# Mutating an antibody Fv against SH3BGRL

Target, the human adapter protein SH3BGRL: VIRVYIASSSGSTAIKKKQQDVLGFLEANKIGFEEKDIAANEENRKWMRENVPENSRPATGYPLPPQIFNESQYRGDYDAFFEARENNAVYAFLGLTAPPGSKEAEVQAKQQA

Starting Fv, numbered sequentially along each chain: VH: EVQLVESGAEVKKPGSSVKVSCKASGGPFSNYAISWVRQAPGQGPEWMGSIMPALGYTKYAPKFQGRVTITADDFAGTVYMELSSLRSEDTAMYYCAKDSSGWYEFDYWGKGTTVTVSS VL: QSVLTQPPSVSAAPGQKVTISCSGSSSNIGDSAVSWYQQLPGTAPKLLIYDNNRRPSGIPDRFSGSKSGTSATLGITGLQTGDEANYYCGTWDRSLSAYEVFGGGTKLTVL

Folding the sequences together gives this model.
Amino acid sequence: VIRVYIASSSGSTAIKKKQQDVLGFLEANKIGFEEKDIAANEENRKWMRENVPENSRPATGYPLPPQIFNESQYRGDYDAFFEARENNAVYAFLGLTAPPGSKEAEVQAKQQA
Amino acid sequence: EVQLVESGAEVKKPGSSVKVSCKASGGPFSNYAISWVRQAPGQGPEWMGSIMPALGYTKYAPKFQGRVTITADDFAGTVYMELSSLRSEDTAMYYCAKDSSGWYEFDYWGKGTTVTVSS
Amino acid sequence: QSVLTQPPSVSAAPGQKVTISCSGSSSNIGDSAVSWYQQLPGTAPKLLIYDNNRRPSGIPDRFSGSKSGTSATLGITGLQTGDEANYYCGTWDRSLSAYEVFGGGTKLTVL
């Protein structure tokens, strides 16, 4: 299952917009996911900090939401999601199989042949 | 690197309020927490509460719940702590402290500001 | 008083080793990571040890931390006169509404 770590009470317009963009895409494409709120839930915040790879962390501070996992496997942040979407590679980015008949599925099938 | 500067020392009367600011160099508080910790003369530190501005999260120690308010202005890079209903035992050095992990591991402290409560 | 108990003072000669204890309970040290802070006279506290035994960048390896059960220990080897300070432990306490607590401190004298 796709897990998206978010801050539901964030006062940042930029963070709210990025979270909505990720969650909205998942909903629109009927991709099953769970939201993990890190604002009021300290265990979710601890888990996110411990599970974002060191080479994906900012030089200072903690990683900002949204952070995207497939189960316990880190997939990326908003910038990685945005890049994947721009390149028709979102399902691969999420560790999922693209829908049959999609442009992403066609590209995946050719690369595997 | 973040540098934290608290506002200047204050002398207050019992029953009044004080609002102390903490300005961070290097820009807005977007990805770390700021805590307020006080230290009365000859005593250990005492955690008052914490704010994570990017997450919209604030937590207060039980002792201060109802008397303390911590707020942030992300644009100005400033955190505020207001303590109300002051009494003589609130006389202390007040620090803002940075917590980069969100874990209450205070890796940088301001130099502190004194609040003195006397009649 | 403090939820975390530390000896009020310790002393040792330059070059020697000292340990500073921090005693708590299952609701704090037994359940949560321990930090240690050094406070030199007239200065703000400085983080020495986090996550029980990890050192921030710039802290020499002669400072060490450990935890067993409901107690934590700060170890300092190769004592220098500049180590003379107050040392505080800190951890997260879950016995009330979950909050950060500090020990009352230990004054280290280097003789």

Every structure and outcome described here was computed rather than measured.

## Trial 1: VH Y32M

The starting Fv, the initial reference, could not be placed reliably on the target, so VH Y32 in CDR-H1 had no assignable contacts. What VH Y32M produced was weaker predicted binding. The mutant's placement was also uncertain, leaving no structural explanation, and the tyrosine stayed.

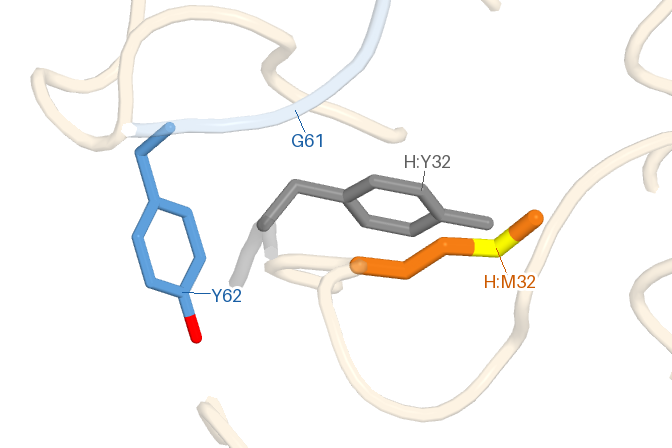
VH Y32M with target G61 and Y62, showing the old side chain in gray, the new one in orange and target residues in blue. Each close-up shows one of several predicted models, with close polar atoms joined by dashes; the discussion ignores those that don't recur across predictions.

## Trial 2: VH K59Y

VH K59 in CDR-H2 likewise had no known partners. The K59Y mutation was expected to lower affinity for the target. Exchanging a flexible cation for an aromatic ring left the complex unresolved, so the cause was unclear. The starting Fv remained the reference.

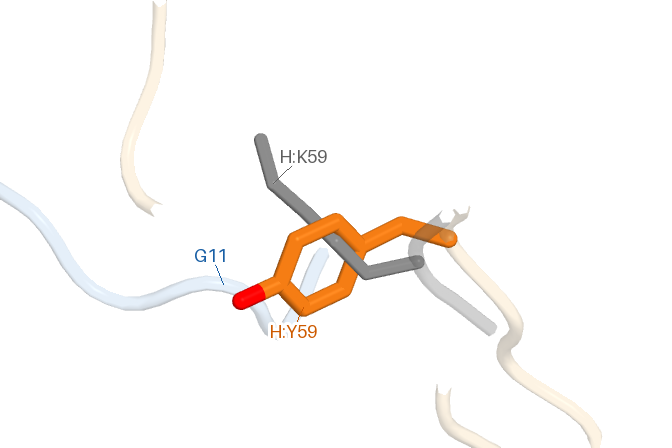
VH K59Y with target G11, the old binder superimposed on the new pose.

## Trial 3: VL S32D

VL S32D put a carboxylate in CDR-L1, replacing a serine whose contacts could not be assigned. The resulting Fv was predicted to bind more tightly than the reference.

VL D32 formed a salt bridge with K46, on a target helix, and the complex now had a credible geometry. Pairing with that lysine probably helped fix the Fv's orientation. The mutation was carried forward.

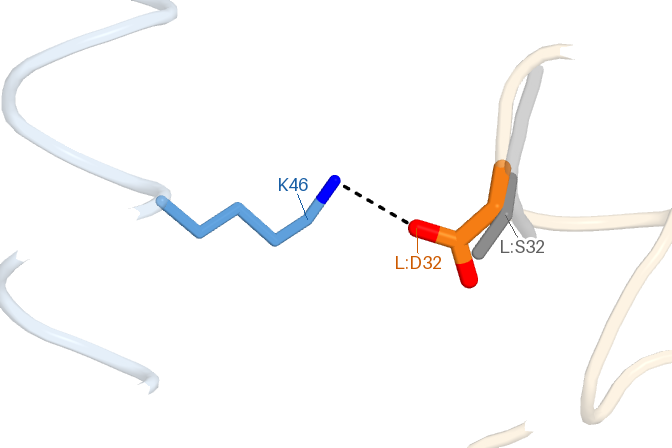
VL S32D with target K46, the old binder superimposed on the new pose.

## Trial 4: VH W103M

VH W103 in CDR-H3 lay against target R45, K46 and R49. The short version for W103M: likely much worse binding.

With methionine, the Fv no longer had a dependable placement. An indole offers a broad face to the long side chains of arginine and lysine, and a narrow, flexible methionine presumably could not cover the same stretch of helix. The tryptophan was retained.

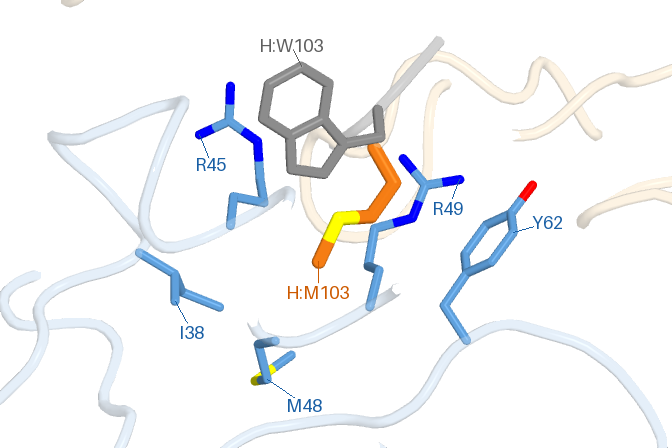
VH W103M with target I38, R45, M48, R49 and Y62, the old binder superimposed on the new pose.

## Trial 5: VH S101D

VH S101 in CDR-H3 only grazed target R49 and Y62. Mutating it to aspartate produced weaker computed binding.

VH D101 formed salt bridges with target R49 and R57, and also packed against R49 and hydrogen-bonded to it through the backbone. Among other shifts, however, VH S100 and G102 lost their backbone hydrogen bonds to target Y62 and R45, respectively. The new charge pairs may have cost more in loop positioning than they returned, and the serine stayed.

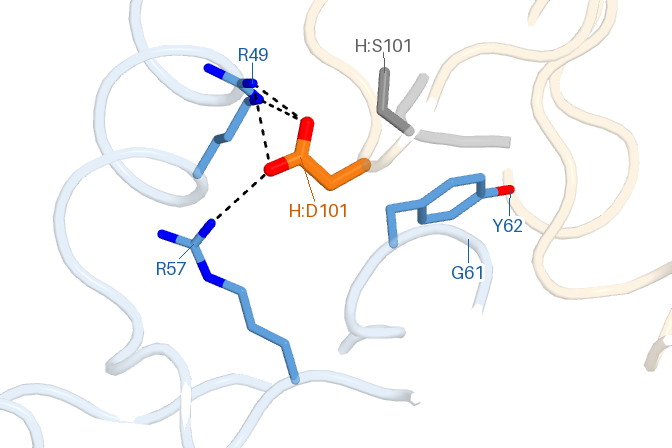
VH S101D with target R49, R57, G61 and Y62.

## Trial 6: VL R54E

VL R54 in CDR-L2 formed a salt bridge with target E54. Reversing its charge with R54E was expected to lower affinity sharply.

No trustworthy complex emerged for the mutant. The simplest inference was that an attraction to the target glutamate had become a repulsion. The reference kept its arginine.

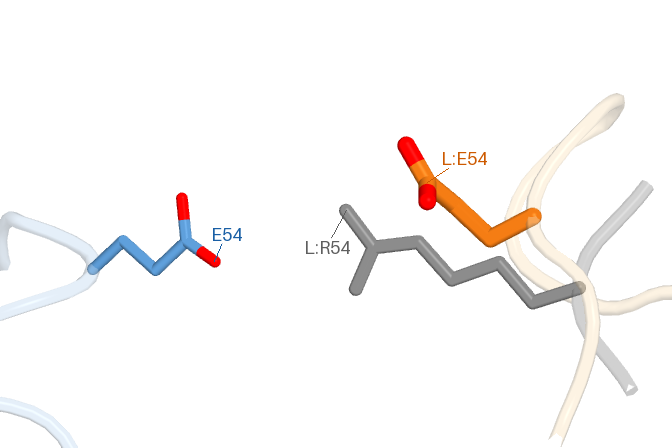
VL R54E with target E54.

## Trial 7: VH Y57H

VH Y57 in CDR-H2 rested against target A39 and E42 and hydrogen-bonded to the latter. With Y57H, the Fv was modelled as a far looser binder than the reference.

Its position was too uncertain to read new contacts. The smaller, more polar imidazole may have supplied too little nonpolar surface near target A39. The mutation was dropped.

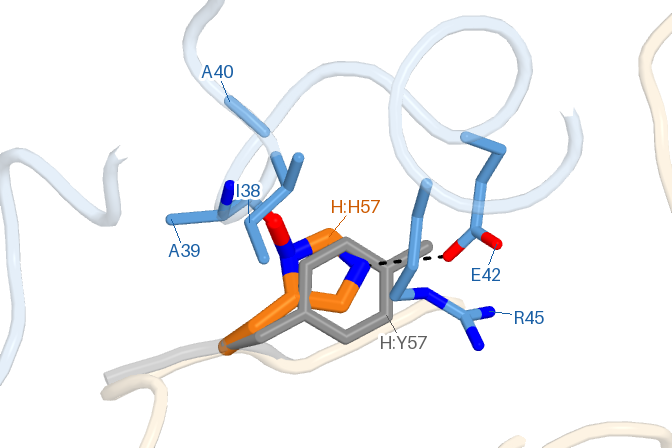
VH Y57H with target I38, A39, A40, E42 and R45.

## Trial 8: VH Y57I

VH Y57I replaced the same tyrosine, which touched target A39 and E42, with a branched aliphatic residue. In short, binding was likely much better.

VH I57 packed against target I38 and A39 and gave up the hydrogen bond to E42. Elsewhere, VL W92 gained a hydrogen bond to target E42, while VH Y104 lost its bond to target R45. With isoleucine ahead of tyrosine and histidine well behind, this position appeared to reward nonpolar fit over aromaticity or hydrogen bonding. This variant became the reference.

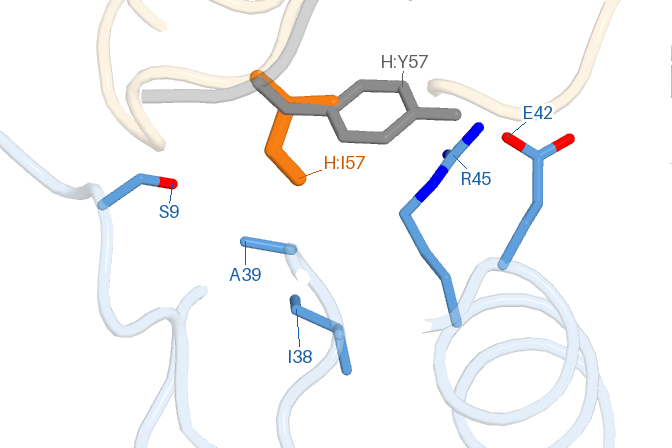
VH Y57I with target S9, I38, A39, E42 and R45.

## Trial 9: VH N31Y and VH M52V

VH N31 in CDR-H1 lightly brushed target T60, G61 and Y62, while VH M52 in CDR-H2 lay against target R45 and Y62. What N31Y and M52V produced together was far weaker predicted binding.

The double mutant could not be positioned with confidence. Tyrosine might have crowded the target loop, or valine might have lacked methionine's reach, but the effects could not be separated. Neither was kept.

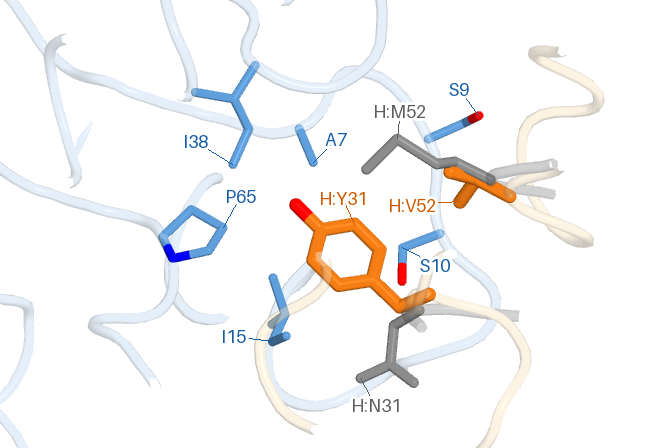
VH N31Y and M52V with target A7, S9, S10, I15, I38 and P65, the old binder superimposed on the new pose.

## Trial 10: VH Y32T and VL A33W

VH Y32 sat against target G61, whereas VL A33 in CDR-L1 made no consistent contact. Together, VH Y32T and VL A33W were expected to leave affinity about intact.

VL W33 spread across target K46, R49 and E50, while VH T32 only skimmed target Y62. VH N31, A33 and K98 gained contacts along the target's T60–Y62 loop, and VL W92 lost its hydrogen bond to target E42. Gains and losses may have cancelled, and the reference was unchanged.

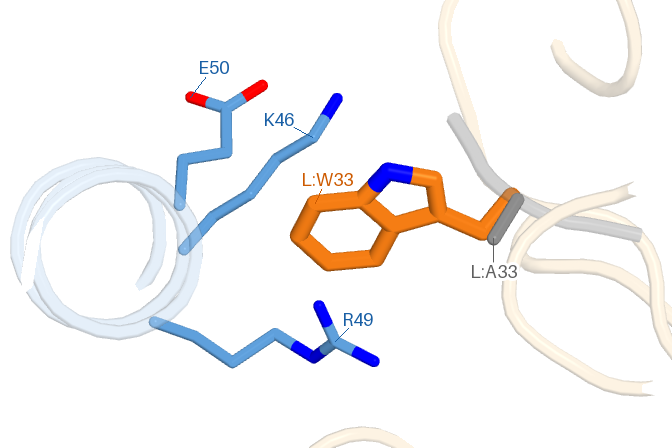
VL A33W with target K46, R49 and E50.

## Trial 11: VH S101V and VL A33W

This trial paired VL A33W with VH S101V, replacing an alanine without a stable partner and a serine in marginal contact with target Y62. The resulting Fv was predicted to bind more loosely than the reference.

VL W33 again covered target K46, R49 and E50, but VH V101 hardly reached target G61 and Y62. Despite gains along that loop, VH G102 lost its backbone hydrogen bond to target R45, and VH W103 came off target K46. A β-branched residue may have strained CDR-H3, although valine was not tested alone. Both mutations were discarded.

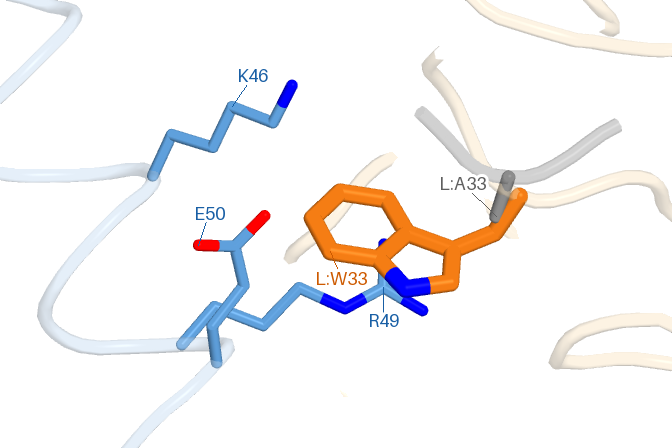
VL A33W with target K46, R49 and E50.

## Trial 12: VH A54I and VL A33Y

VH A54 in CDR-H2 hydrogen-bonded through its backbone to target S10, and VL A33 still had no regular partner. The short version for VH A54I with VL A33Y: likely better binding.

VH I54 preserved the backbone bond, while VL Y33 packed against target E50 and hydrogen-bonded to it. VH N31 engaged target G61 and the Y62 backbone, and VH Y104 recovered its hydrogen bond to target R45, though VL W92 lost its bond to target E42. Tyrosine's reach and hydroxyl plausibly suited E50, but neither mutation could be credited alone. Both entered the reference.

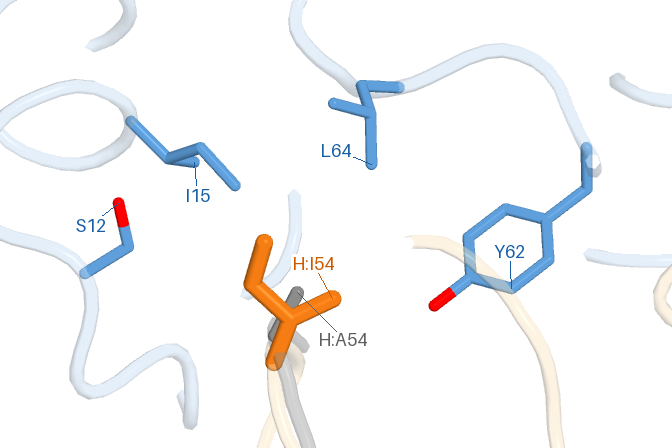
VH A54I with target S12, I15, Y62 and L64.

## Trial 13: VL Y33K

VL Y33K substituted lysine for the tyrosine that lay against, and hydrogen-bonded to, target E50. What it produced was weaker modelled binding.

Despite its complementary charge, VL K33 found no lasting contact. CDR-H3 contacts also shifted, with VH W103 leaving target E42 and R45 for E50. A mobile lysine probably could not reproduce the ring's packing and well-placed hydroxyl, so the tyrosine remained.

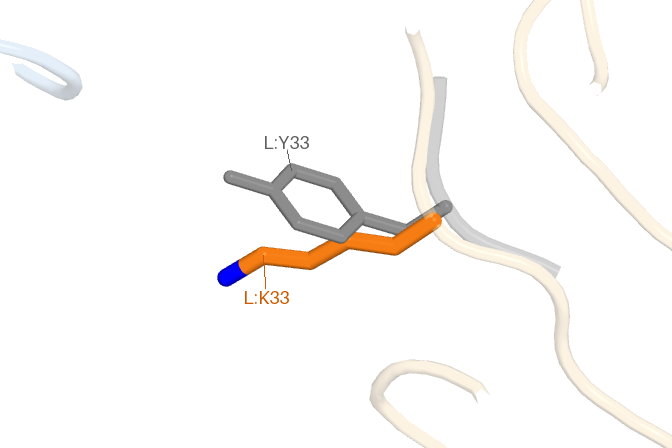
VL Y33K, the old binder superimposed on the new pose, with no target residue near enough to draw.

## Trial 14: VH S100H

VH S100 in CDR-H3 shared a backbone-to-backbone hydrogen bond with target Y62. The S100H mutation was expected to reduce affinity.

VH H100 lost that bond and made only glancing contact with target T60 and G61. VH Y32 and I54 gained packing, but VH G56, I57 and W103 lost contacts with target S9, I38 and E42, respectively. The larger side chain may have nudged VH out of register. It was not adopted.

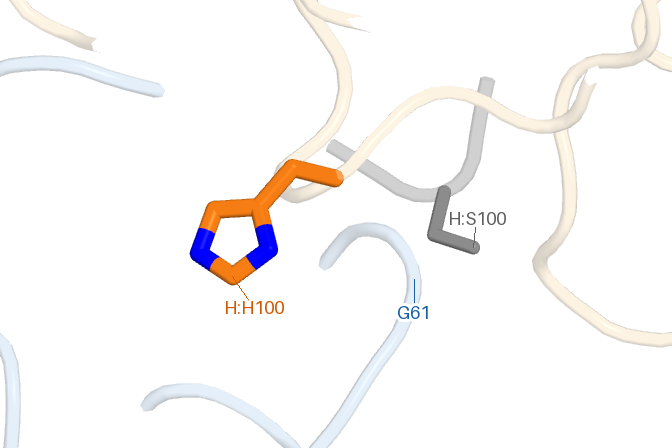
VH S100H with target G61.

## The final design and what SH3BGRL wants

The best design came from trial 12 and carried VH A54I, VH Y57I, VL S32D and VL A33Y. It was predicted to bind far better than the start, with a confidently modelled interface.

Final sequence: VH: EVQLVESGAEVKKPGSSVKVSCKASGGPFSNYAISWVRQAPGQGPEWMGSIMPILGITKYAPKFQGRVTITADDFAGTVYMELSSLRSEDTAMYYCAKDSSGWYEFDYWGKGTTVTVSS VL: QSVLTQPPSVSAAPGQKVTISCSGSSSNIGDDYVSWYQQLPGTAPKLLIYDNNRRPSGIPDRFSGSKSGTSATLGITGLQTGDEANYYCGTWDRSLSAYEVFGGGTKLTVL

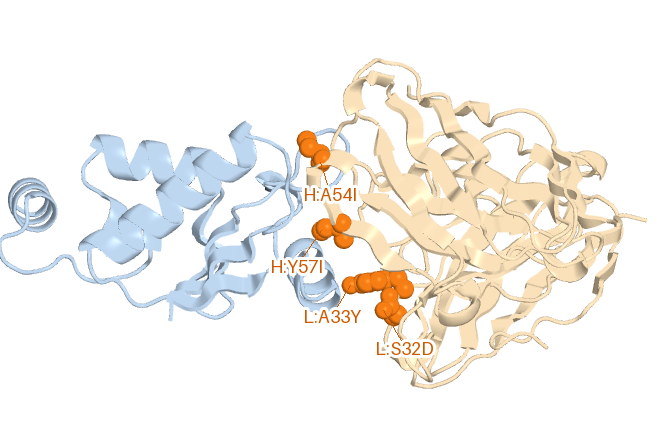
The final complex, with the target pale blue, the binder pale orange and side chains differing from the start as orange spheres.

Along the target's E42–E50 helix, the predictions favored a broad aromatic at VH W103 surrounded by complementary charges: VL D32 for target K46, VH E105 and VL D51 for target R49, and VL R94 for target E43. They preferred tyrosine to lysine at VL 33, facing target E50.

On the target loops, they favored nonpolar CDR-H2 side chains: VH I57 against target I38 and A39, with VH M52 and L55 against target Y62. VH N31 and the VH S100 backbone supplied hydrogen bonds to the target's main chain.

The predictions argued against methionine at VH 103, histidine at VH 57, glutamate at VL 54, and the larger residues tried at VH 100 and 101. Even added salt bridges did not improve predicted binding when existing CDR-H3 backbone contacts were lost.